Designing a minibinder for a Methylobacterium ferredoxin domain

A cysteine in a surface loop marks this binding site on the (2Fe-2S) ferredoxin domain-containing protein of an unclassified Methylobacterium. Every structure and outcome here is a computer's estimate, and none comes from an experiment.

The target sequence: MDDTDREAARPARIRMARAGFTELVLVCSKCVKRQGLKKGSVRQQLKSELKRRLTARKPRVVEVGCLGPCPKRALAVITADSLAKQRIHLLDPQATPAQSVEALFPDFGPKGRLDLPDAAESPHR

The starting 63-residue minibinder: DPPSVRIYPRREGNATFFLFTNADTGEPLMALALINGEIWLVFEESIPELMKKPLERIEKEPQ

Predicted complex (target, then binder):
């Protein structure tokens, strides 16, 4: 017996909508402060680097307080992928934004683009 | 000051829901779902429905 009637068409359970962003990054602000970094600096650096690499997708980078673990010499960061795996990234506070993005999104590679699947055409500015 | 958060995963069918709560007060802040690698935002009015069931860890499925 197939009970497909209770599929996504049952609005009384959980109502939700597809996000307007395709990448989520949560940065622990307490980790940033502990490393002596300026408030918001890691968020802005990651957002800027992701925007340079994205053509059709929109990153959402947000600072939160503590994410649970509060490592002494690392920055705690969560991505949508790490949420799916129920893990938290520990970033090197001394890494460049490029190195940090590569650590968070290893499928990009140093010269790869985040949004390559749809178009293999040359980007224009 | 952004709040400290606690994140509770909850699997429902082909979706994994993540409830974000204020770590100090326990109040819900937001919730999202991951479905086939896509991010879905749970409407605020649906968050109480997520909270009706205990926020428990789902054991890994046996092989």
């Amino acid at each position: 017996m197939d009970d497909t009637d209770r599929e996504a068409a049952r609005p009384a359970r959980i109502r939700m909508a597809r996000a307007g962003f395709t990448e989520l990054v949560l940065v622990c602000s307490k980790c940033v402060k502990r490393q002596g970094l300026k408030k918001g600096s890691v968020r802005q650096q990651l957002k800027s680097e992701l925007k340079r690499r994205l053509t059709a997708r929109k990153p959402r980078v947000v600072e939160v307080g503590c994410l649970g673990p509060c490592p002494k010499r690392a920055l705690a960061v969560i991505t949508a992928d790490s949420l799916a795996k129920q893990r938290i990234h520990l970033l090197d506070p001394q890494a460049t934004p490029a190195q940090s993005v590569e650590a968070l999104f290893p499928d990009f590679g140093p010269k790869g683009r985040l949004d390559l699947p749809d178009a293999a055409e040359s980007p224009h500015r | 000051d952004p709040p400290s958060v606690r994140i509770y995963p909850r699997r429902e069918g082909n979706a994994t829901f993540f409830l974000f709560t204020n770590a100090d007060t326990g109040e819900p802040l937001m919730a999202l779902a991951l479905i086939n690698g896509e991010i879905w935002l749970v409407f605020e009015e649906s968050i109480p429905e997520l909270m009706k069931k205990p926020l428990e860890r789902i054991e890994k499925e046996p092989q």

That cysteine is the target's C66, whose backbone pairs with the binder's first strand. The binder's fourth strand and the following loop run along the target's R15 to A19, while hydrophobic binder side chains meet the target's L26 and its helix around L83. Each step makes one or more substitutions in the template, the best design so far.

What does E38->D do in the binder's fourth strand?

Prediction: Predicted affinity holds about level, and the template stays. The shorter acid still forms a salt bridge with the target's R18, so either length appears to serve.

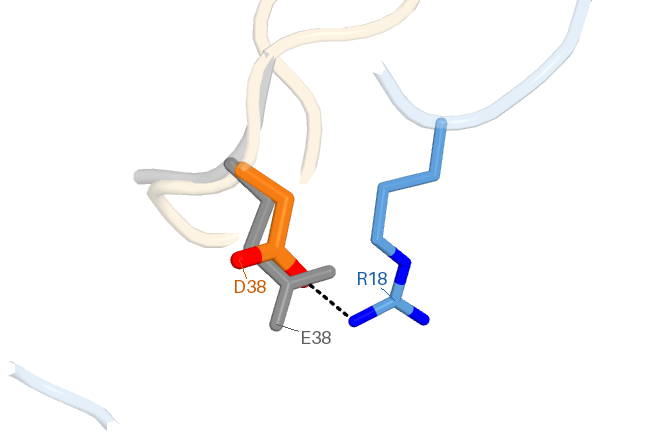
E38->D beside the target's R18, with the old side chain gray, the new one orange and target residues blue. Each close-up shows one of several predicted models, with close polar atoms joined by dashes; the text follows the consensus of the predictions, so the two can differ.

How does S46->L fare in the binder's helix?

Prediction: The modelled interaction gets weaker, so serine stays. Leucine rests against the target's I14 and R15 but cannot make serine's hydrogen bond to the R15 backbone. The added packing seems a poor trade for that bond.

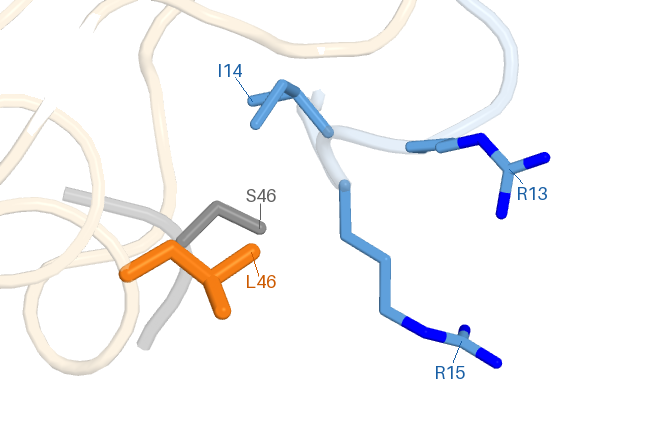
S46->L with the target's R13, I14 and R15.

What follows from S4->I in the binder's opening loop?

Prediction: Predicted affinity falls sharply, and isoleucine is dropped. Serine hydrogen-bonds to the target's K30 and C66 backbone, whereas isoleucine only leans on C66. The binder's D1 also loses its salt bridge to the target's K39. This spot probably calls for a polar group.

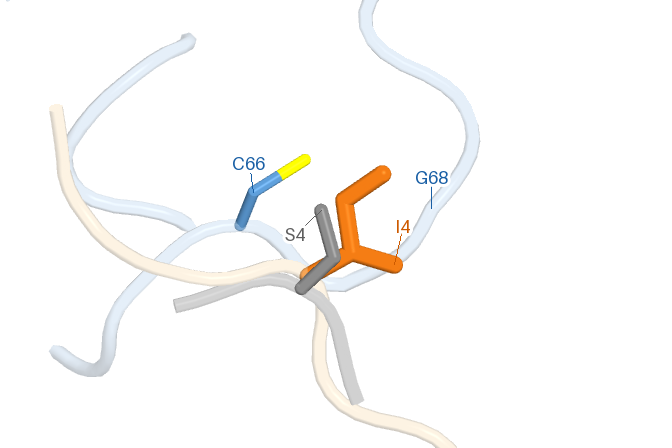
S4->I near the target's C66 and G68, with the old binder laid onto the new pose.

What if P2->L in the opening loop, V5->I in the first strand and E38->Y come together?

Prediction: The design is expected to be a stronger binder and becomes the template. L2 keeps proline's contacts with the target's E63 and V64. I5 holds the target's V64 and C66 but leaves L67, and Y38 replaces the salt bridge to the target's R18 with packing. The binder's F20 now reaches the target's L83, but the contacts single out no cause.

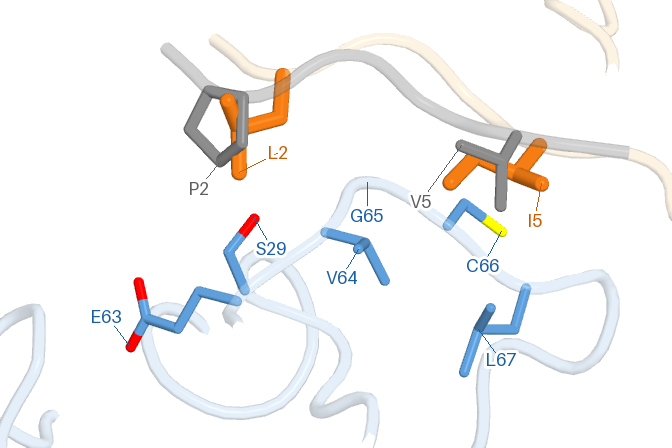
V5->I and P2->L along the target's E63 to L67.

How does the template respond to F18->N in the second strand plus S46->W?

Prediction: Predicted affinity is much lower, and neither is kept. Asparagine still meets the target's L83, but sets a polar group against a hydrophobic one. Tryptophan spreads over the target's R13 to R15 and, like leucine, gives up the hydrogen bond to the R15 backbone. Either substitution could be responsible.

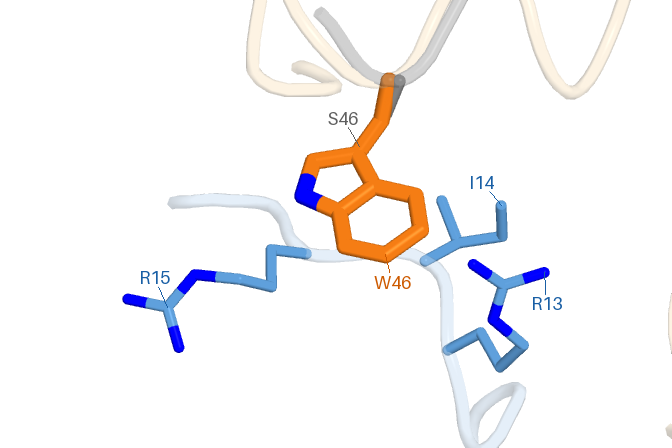
S46->W with the target's R13, I14 and R15.

What comes of L32->F in the third strand?

Prediction: The variant is inferior by the score, so leucine remains. Leucine only grazes the target's L24 and L83, while phenylalanine presses against both. The contacts do not explain the decline, though the ring may crowd the space.

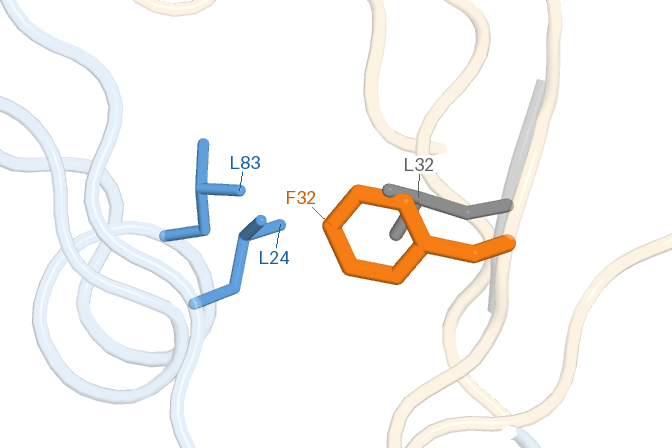
L32->F with the target's L24 and L83.

What happens with K60->F in the binder's tail?

Prediction: Predicted affinity rises, and F60 enters the template. Lysine has no lasting partner, but phenylalanine settles among the target's P69, I78, L83, Q86, R87 and I88. The binder's E61 also gains backbone hydrogen bonds to the target's Q86 and I88. Filling this largely hydrophobic pocket appears to anchor the tail.

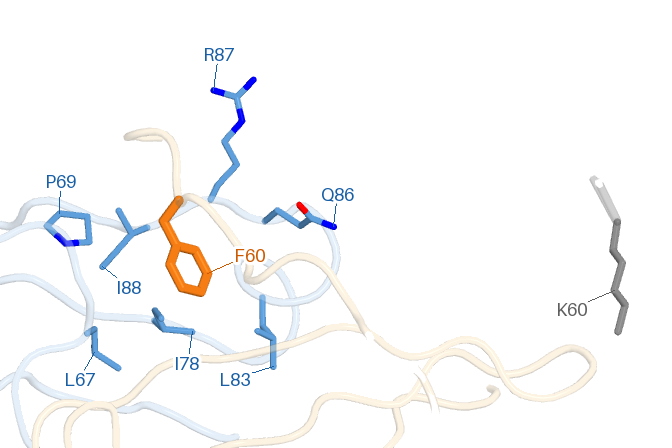
K60->F among the target's P69, I78, L83 and I88, with the old binder laid onto the new pose.

Where do S4->M and F60->Y take the design?

Prediction: It is expected to be a weaker binder, and the template stands. Tyrosine loses the target's P69, I78 and I88, perhaps because its hydroxyl suits the pocket poorly. Methionine lies against the target's C66, which serine only brushes in this template. The two effects cannot be separated.

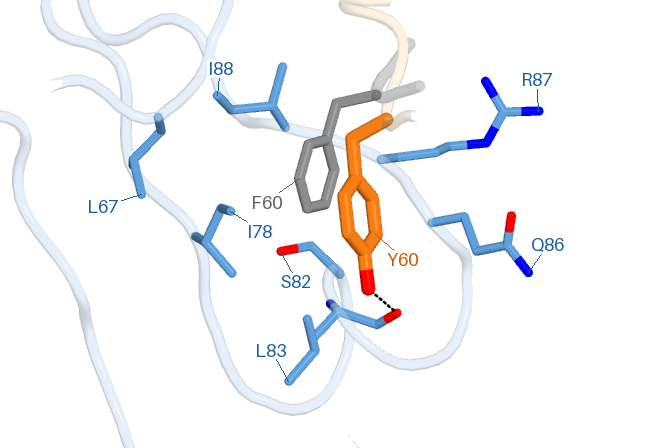
F60->Y with the target's I78, L83, Q86, R87 and I88.

What about L2->H, F20->W in the second strand and G37->D in a loop?

Prediction: The modelled interaction gets weaker, and all three are discarded. Histidine adds a hydrogen bond to the target's E63 backbone, and tryptophan reaches the target's L24 as well as L26. Binder position 37 has no stable contact before or after. These contacts leave the result unexplained.

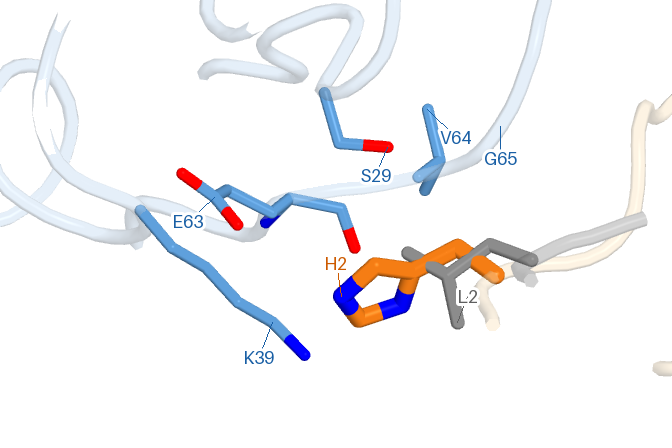
L2->H near the target's E63, V64 and G65.

What is the effect of L2->P together with S4->D?

Prediction: Predicted affinity is higher, and both carry forward. Proline covers the target's E63 and V64 as leucine does. Aspartate turns a glancing contact into a salt bridge with the target's K30 and a hydrogen bond to the C66 backbone. That charge pairing is a plausible cause, although it is not tested alone.

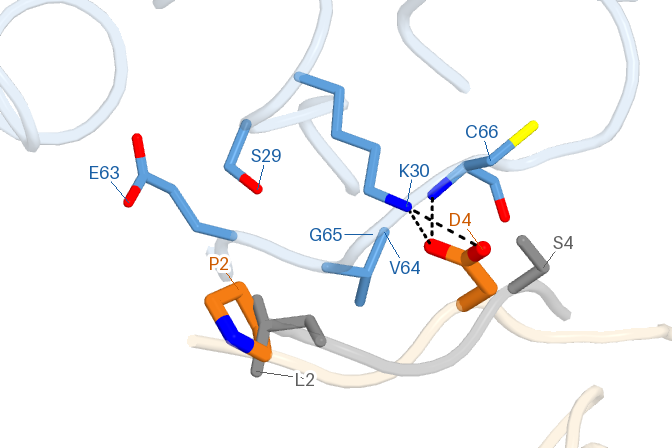
L2->P and S4->D with the target's K30, E63, V64 and C66.

How do D4->S, L32->F and the tail substitution P62->V combine?

Prediction: Predicted affinity falls, leaving the template as it is. Serine keeps the bond to the target's C66 but loses the salt bridge to K30. Phenylalanine again meets the target's L24 and L83, and valine replaces proline against L90. Since L32->F is unfavorable alone, the lost bridge need not be the cause.

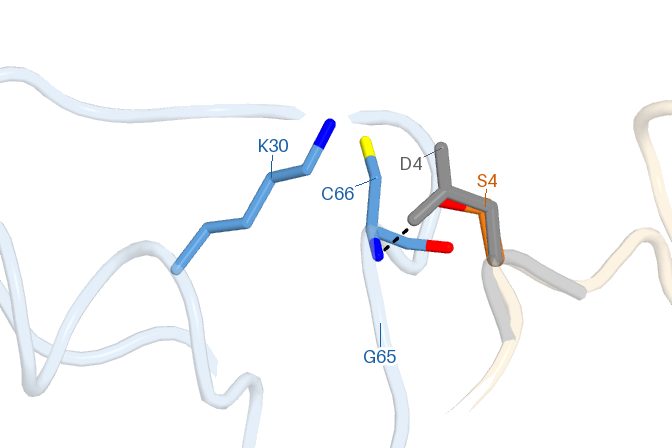
D4->S with the target's K30, G65 and C66.

What results from P3->Y in the opening loop, I7->F in the first strand and F18->G?

Prediction: The design is far inferior by the score and is set aside. F7 adds the target's L26 and V64 to its contact with L83, but G18 lets go of L83, and Y3 loses the backbone hydrogen bond to the target's G65. The binder's P2 packing and D4 salt bridge vanish too, suggesting a dislodged opening loop.

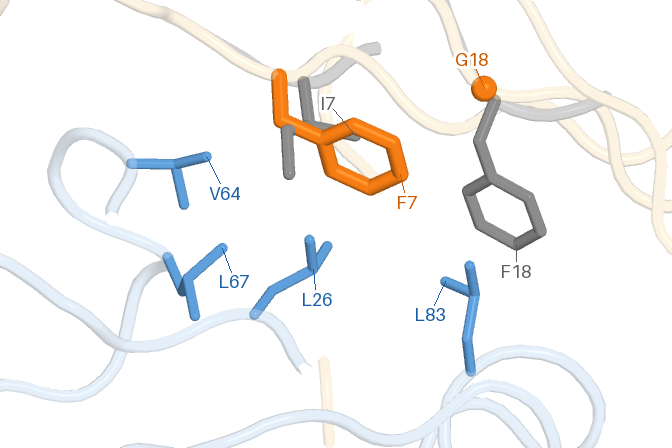
I7->F and F18->G with the target's L26, V64, L67 and L83, the old binder laid onto the new pose.

What do F17->L in the second strand and I58->M in the tail bring?

Prediction: The modelled interaction is about as strong as before, and neither is adopted. Leucine covers the target's I14 and M16 as phenylalanine does, so a ring seems optional. Methionine keeps the target's Q86 and adds L83, with no evident net benefit.

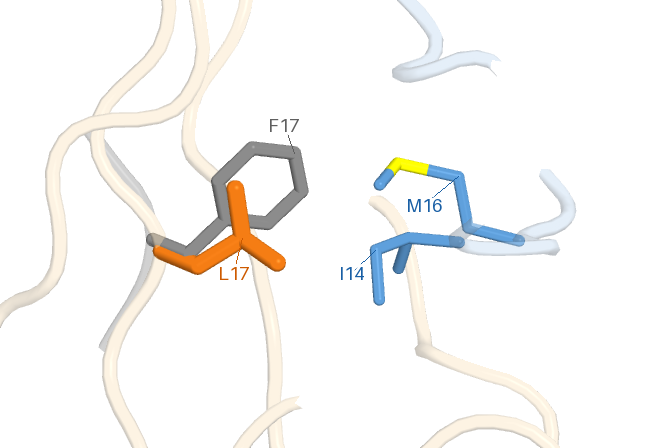
F17->L with the target's I14 and M16.

How does P9->T in the first strand play out alongside Y38->E?

Prediction: This pair is superior by the score and joins the template. Glutamate restores the salt bridge with the target's R18, where tyrosine offers packing. Threonine, like proline, only skims the target's Q86. The bridge is the more visible explanation, but removing a proline from a strand could also matter.

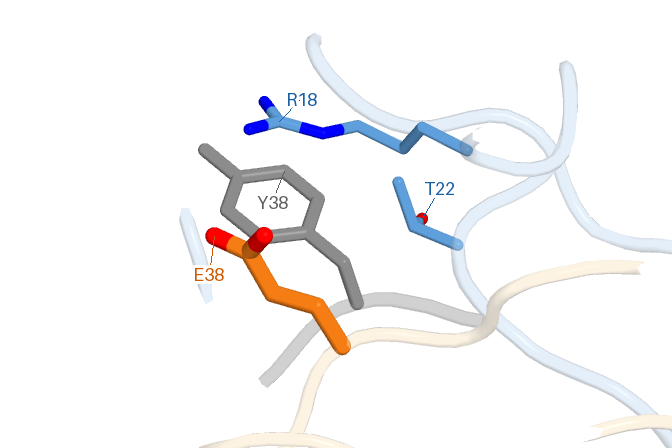
Y38->E with the target's R18 and T22.

What changes with W40->Y in the fourth strand and P62->E?

Prediction: Predicted affinity hardly moves, so the template stays. Tyrosine lies over the target's M16, A17 and R18 just as tryptophan does, and glutamate keeps proline's contact with L90. Both positions appear to allow some variety.

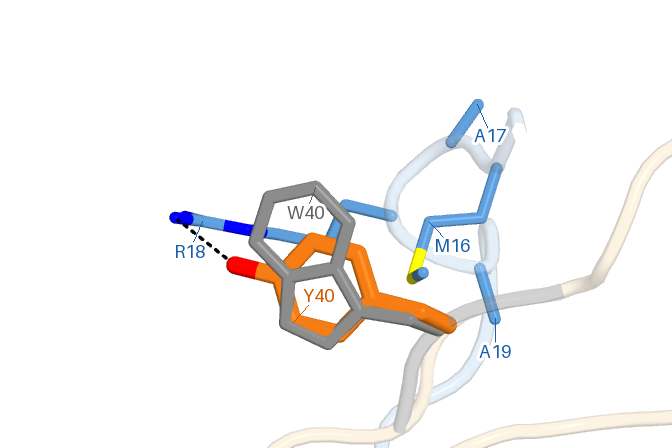
W40->Y along the target's M16 to A19.

What does F60->V do to the tail?

Prediction: The two designs are comparable by the score, and F60 is retained. Valine loses the target's L83 but still reaches P69, I78 and I88, the residues tyrosine misses. Hydrophobic character may count for more here than an aromatic ring.

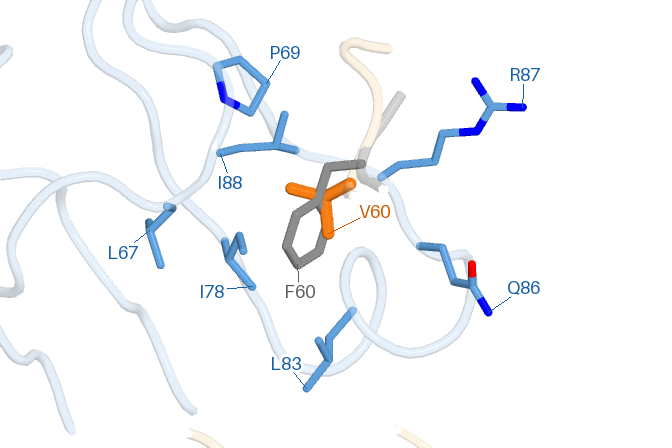
F60->V among the target's P69, I78, L83 and I88.

And E59->Y, next door in the tail?

Prediction: Predicted affinity is essentially unchanged, and glutamate stays. Either side chain makes only faint contact with the target's Q86, which probably leaves little to gain or lose.

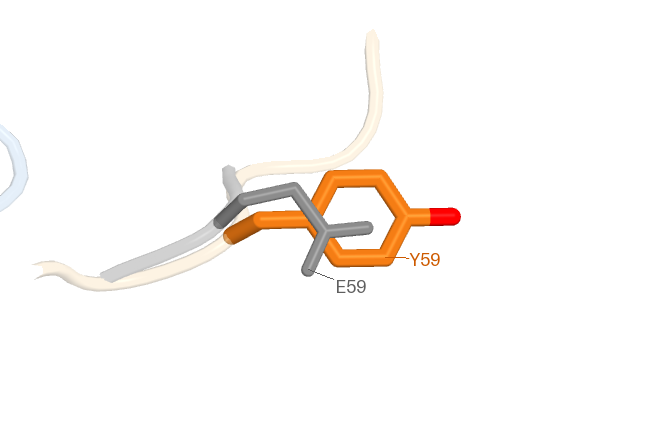
E59->Y, with no target residue close enough to be drawn.

How do E49->D in the helix and E59->R fare?

Prediction: The modelled interaction stays about level, and neither is taken up. Aspartate gives up glutamate's salt bridge to the target's R13 and most of its packing on R13 and I14. Arginine scarcely reaches the target's Q86. The lost bridge therefore seems to contribute little.

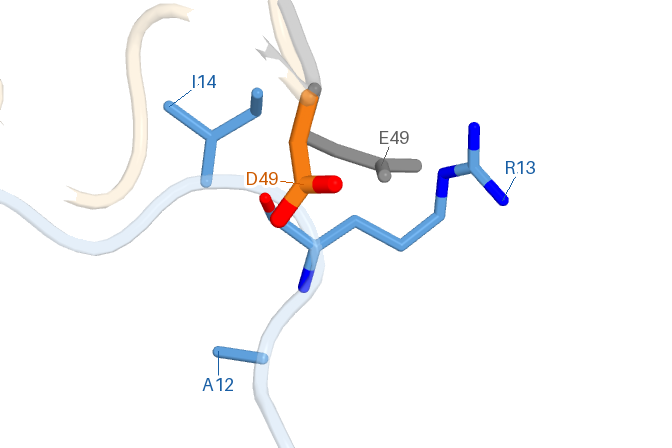
E49->D with the target's A12, R13 and I14.

The best design overall is the template formed by P9->T and Y38->E. With positions 2 and 38 back to their original residues, it differs from the start by S4->D, V5->I, P9->T and K60->F. Its predicted affinity is far higher than the starting design's, and its interface is modelled with confidence.

Its sequence: DPPDIRIYTRREGNATFFLFTNADTGEPLMALALINGEIWLVFEESIPELMKKPLERIEFEPQ

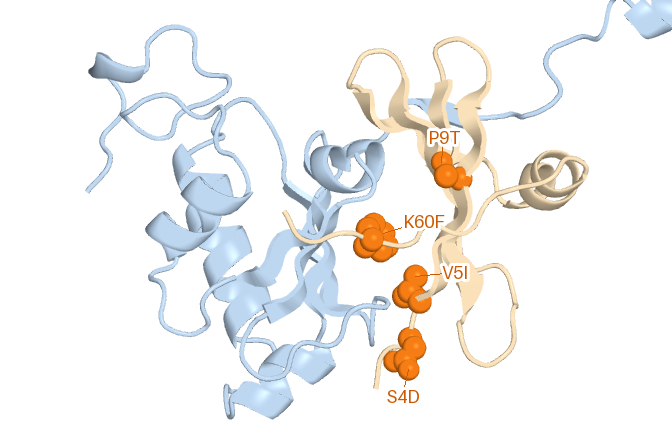
The whole final complex, target pale blue and binder pale orange, with side chains that differ from the start as orange spheres.

The predictions favor a binder that pairs its backbone with the target's: binder positions 3 and 5 with G65 and C66, positions 39, 41 and 43 with A19, A17 and R15, and positions 61 and 63 with the stretch from Q86 to I88. Hydrophobic side chains at binder positions 7, 17, 18, 20 and 34 cover the target's I14, M16, L26 and the helix around L83.

They also favor a nonpolar anchor at binder position 60, phenylalanine or valine, for the pocket lined by the target's P69, I78 and I88. Serine suits position 46, where it bonds to the target's backbone. Acids at positions 4 and 38 complement the target's K30 and R18, although their gains come only in combined steps. The predictions disfavor bulky hydrophobic residues at binder positions 4 and 46 and phenylalanine at 32. Less certainly, because other substitutions accompany them, they argue against tyrosine at 60 and against replacing the binder's F18 with a small or polar residue.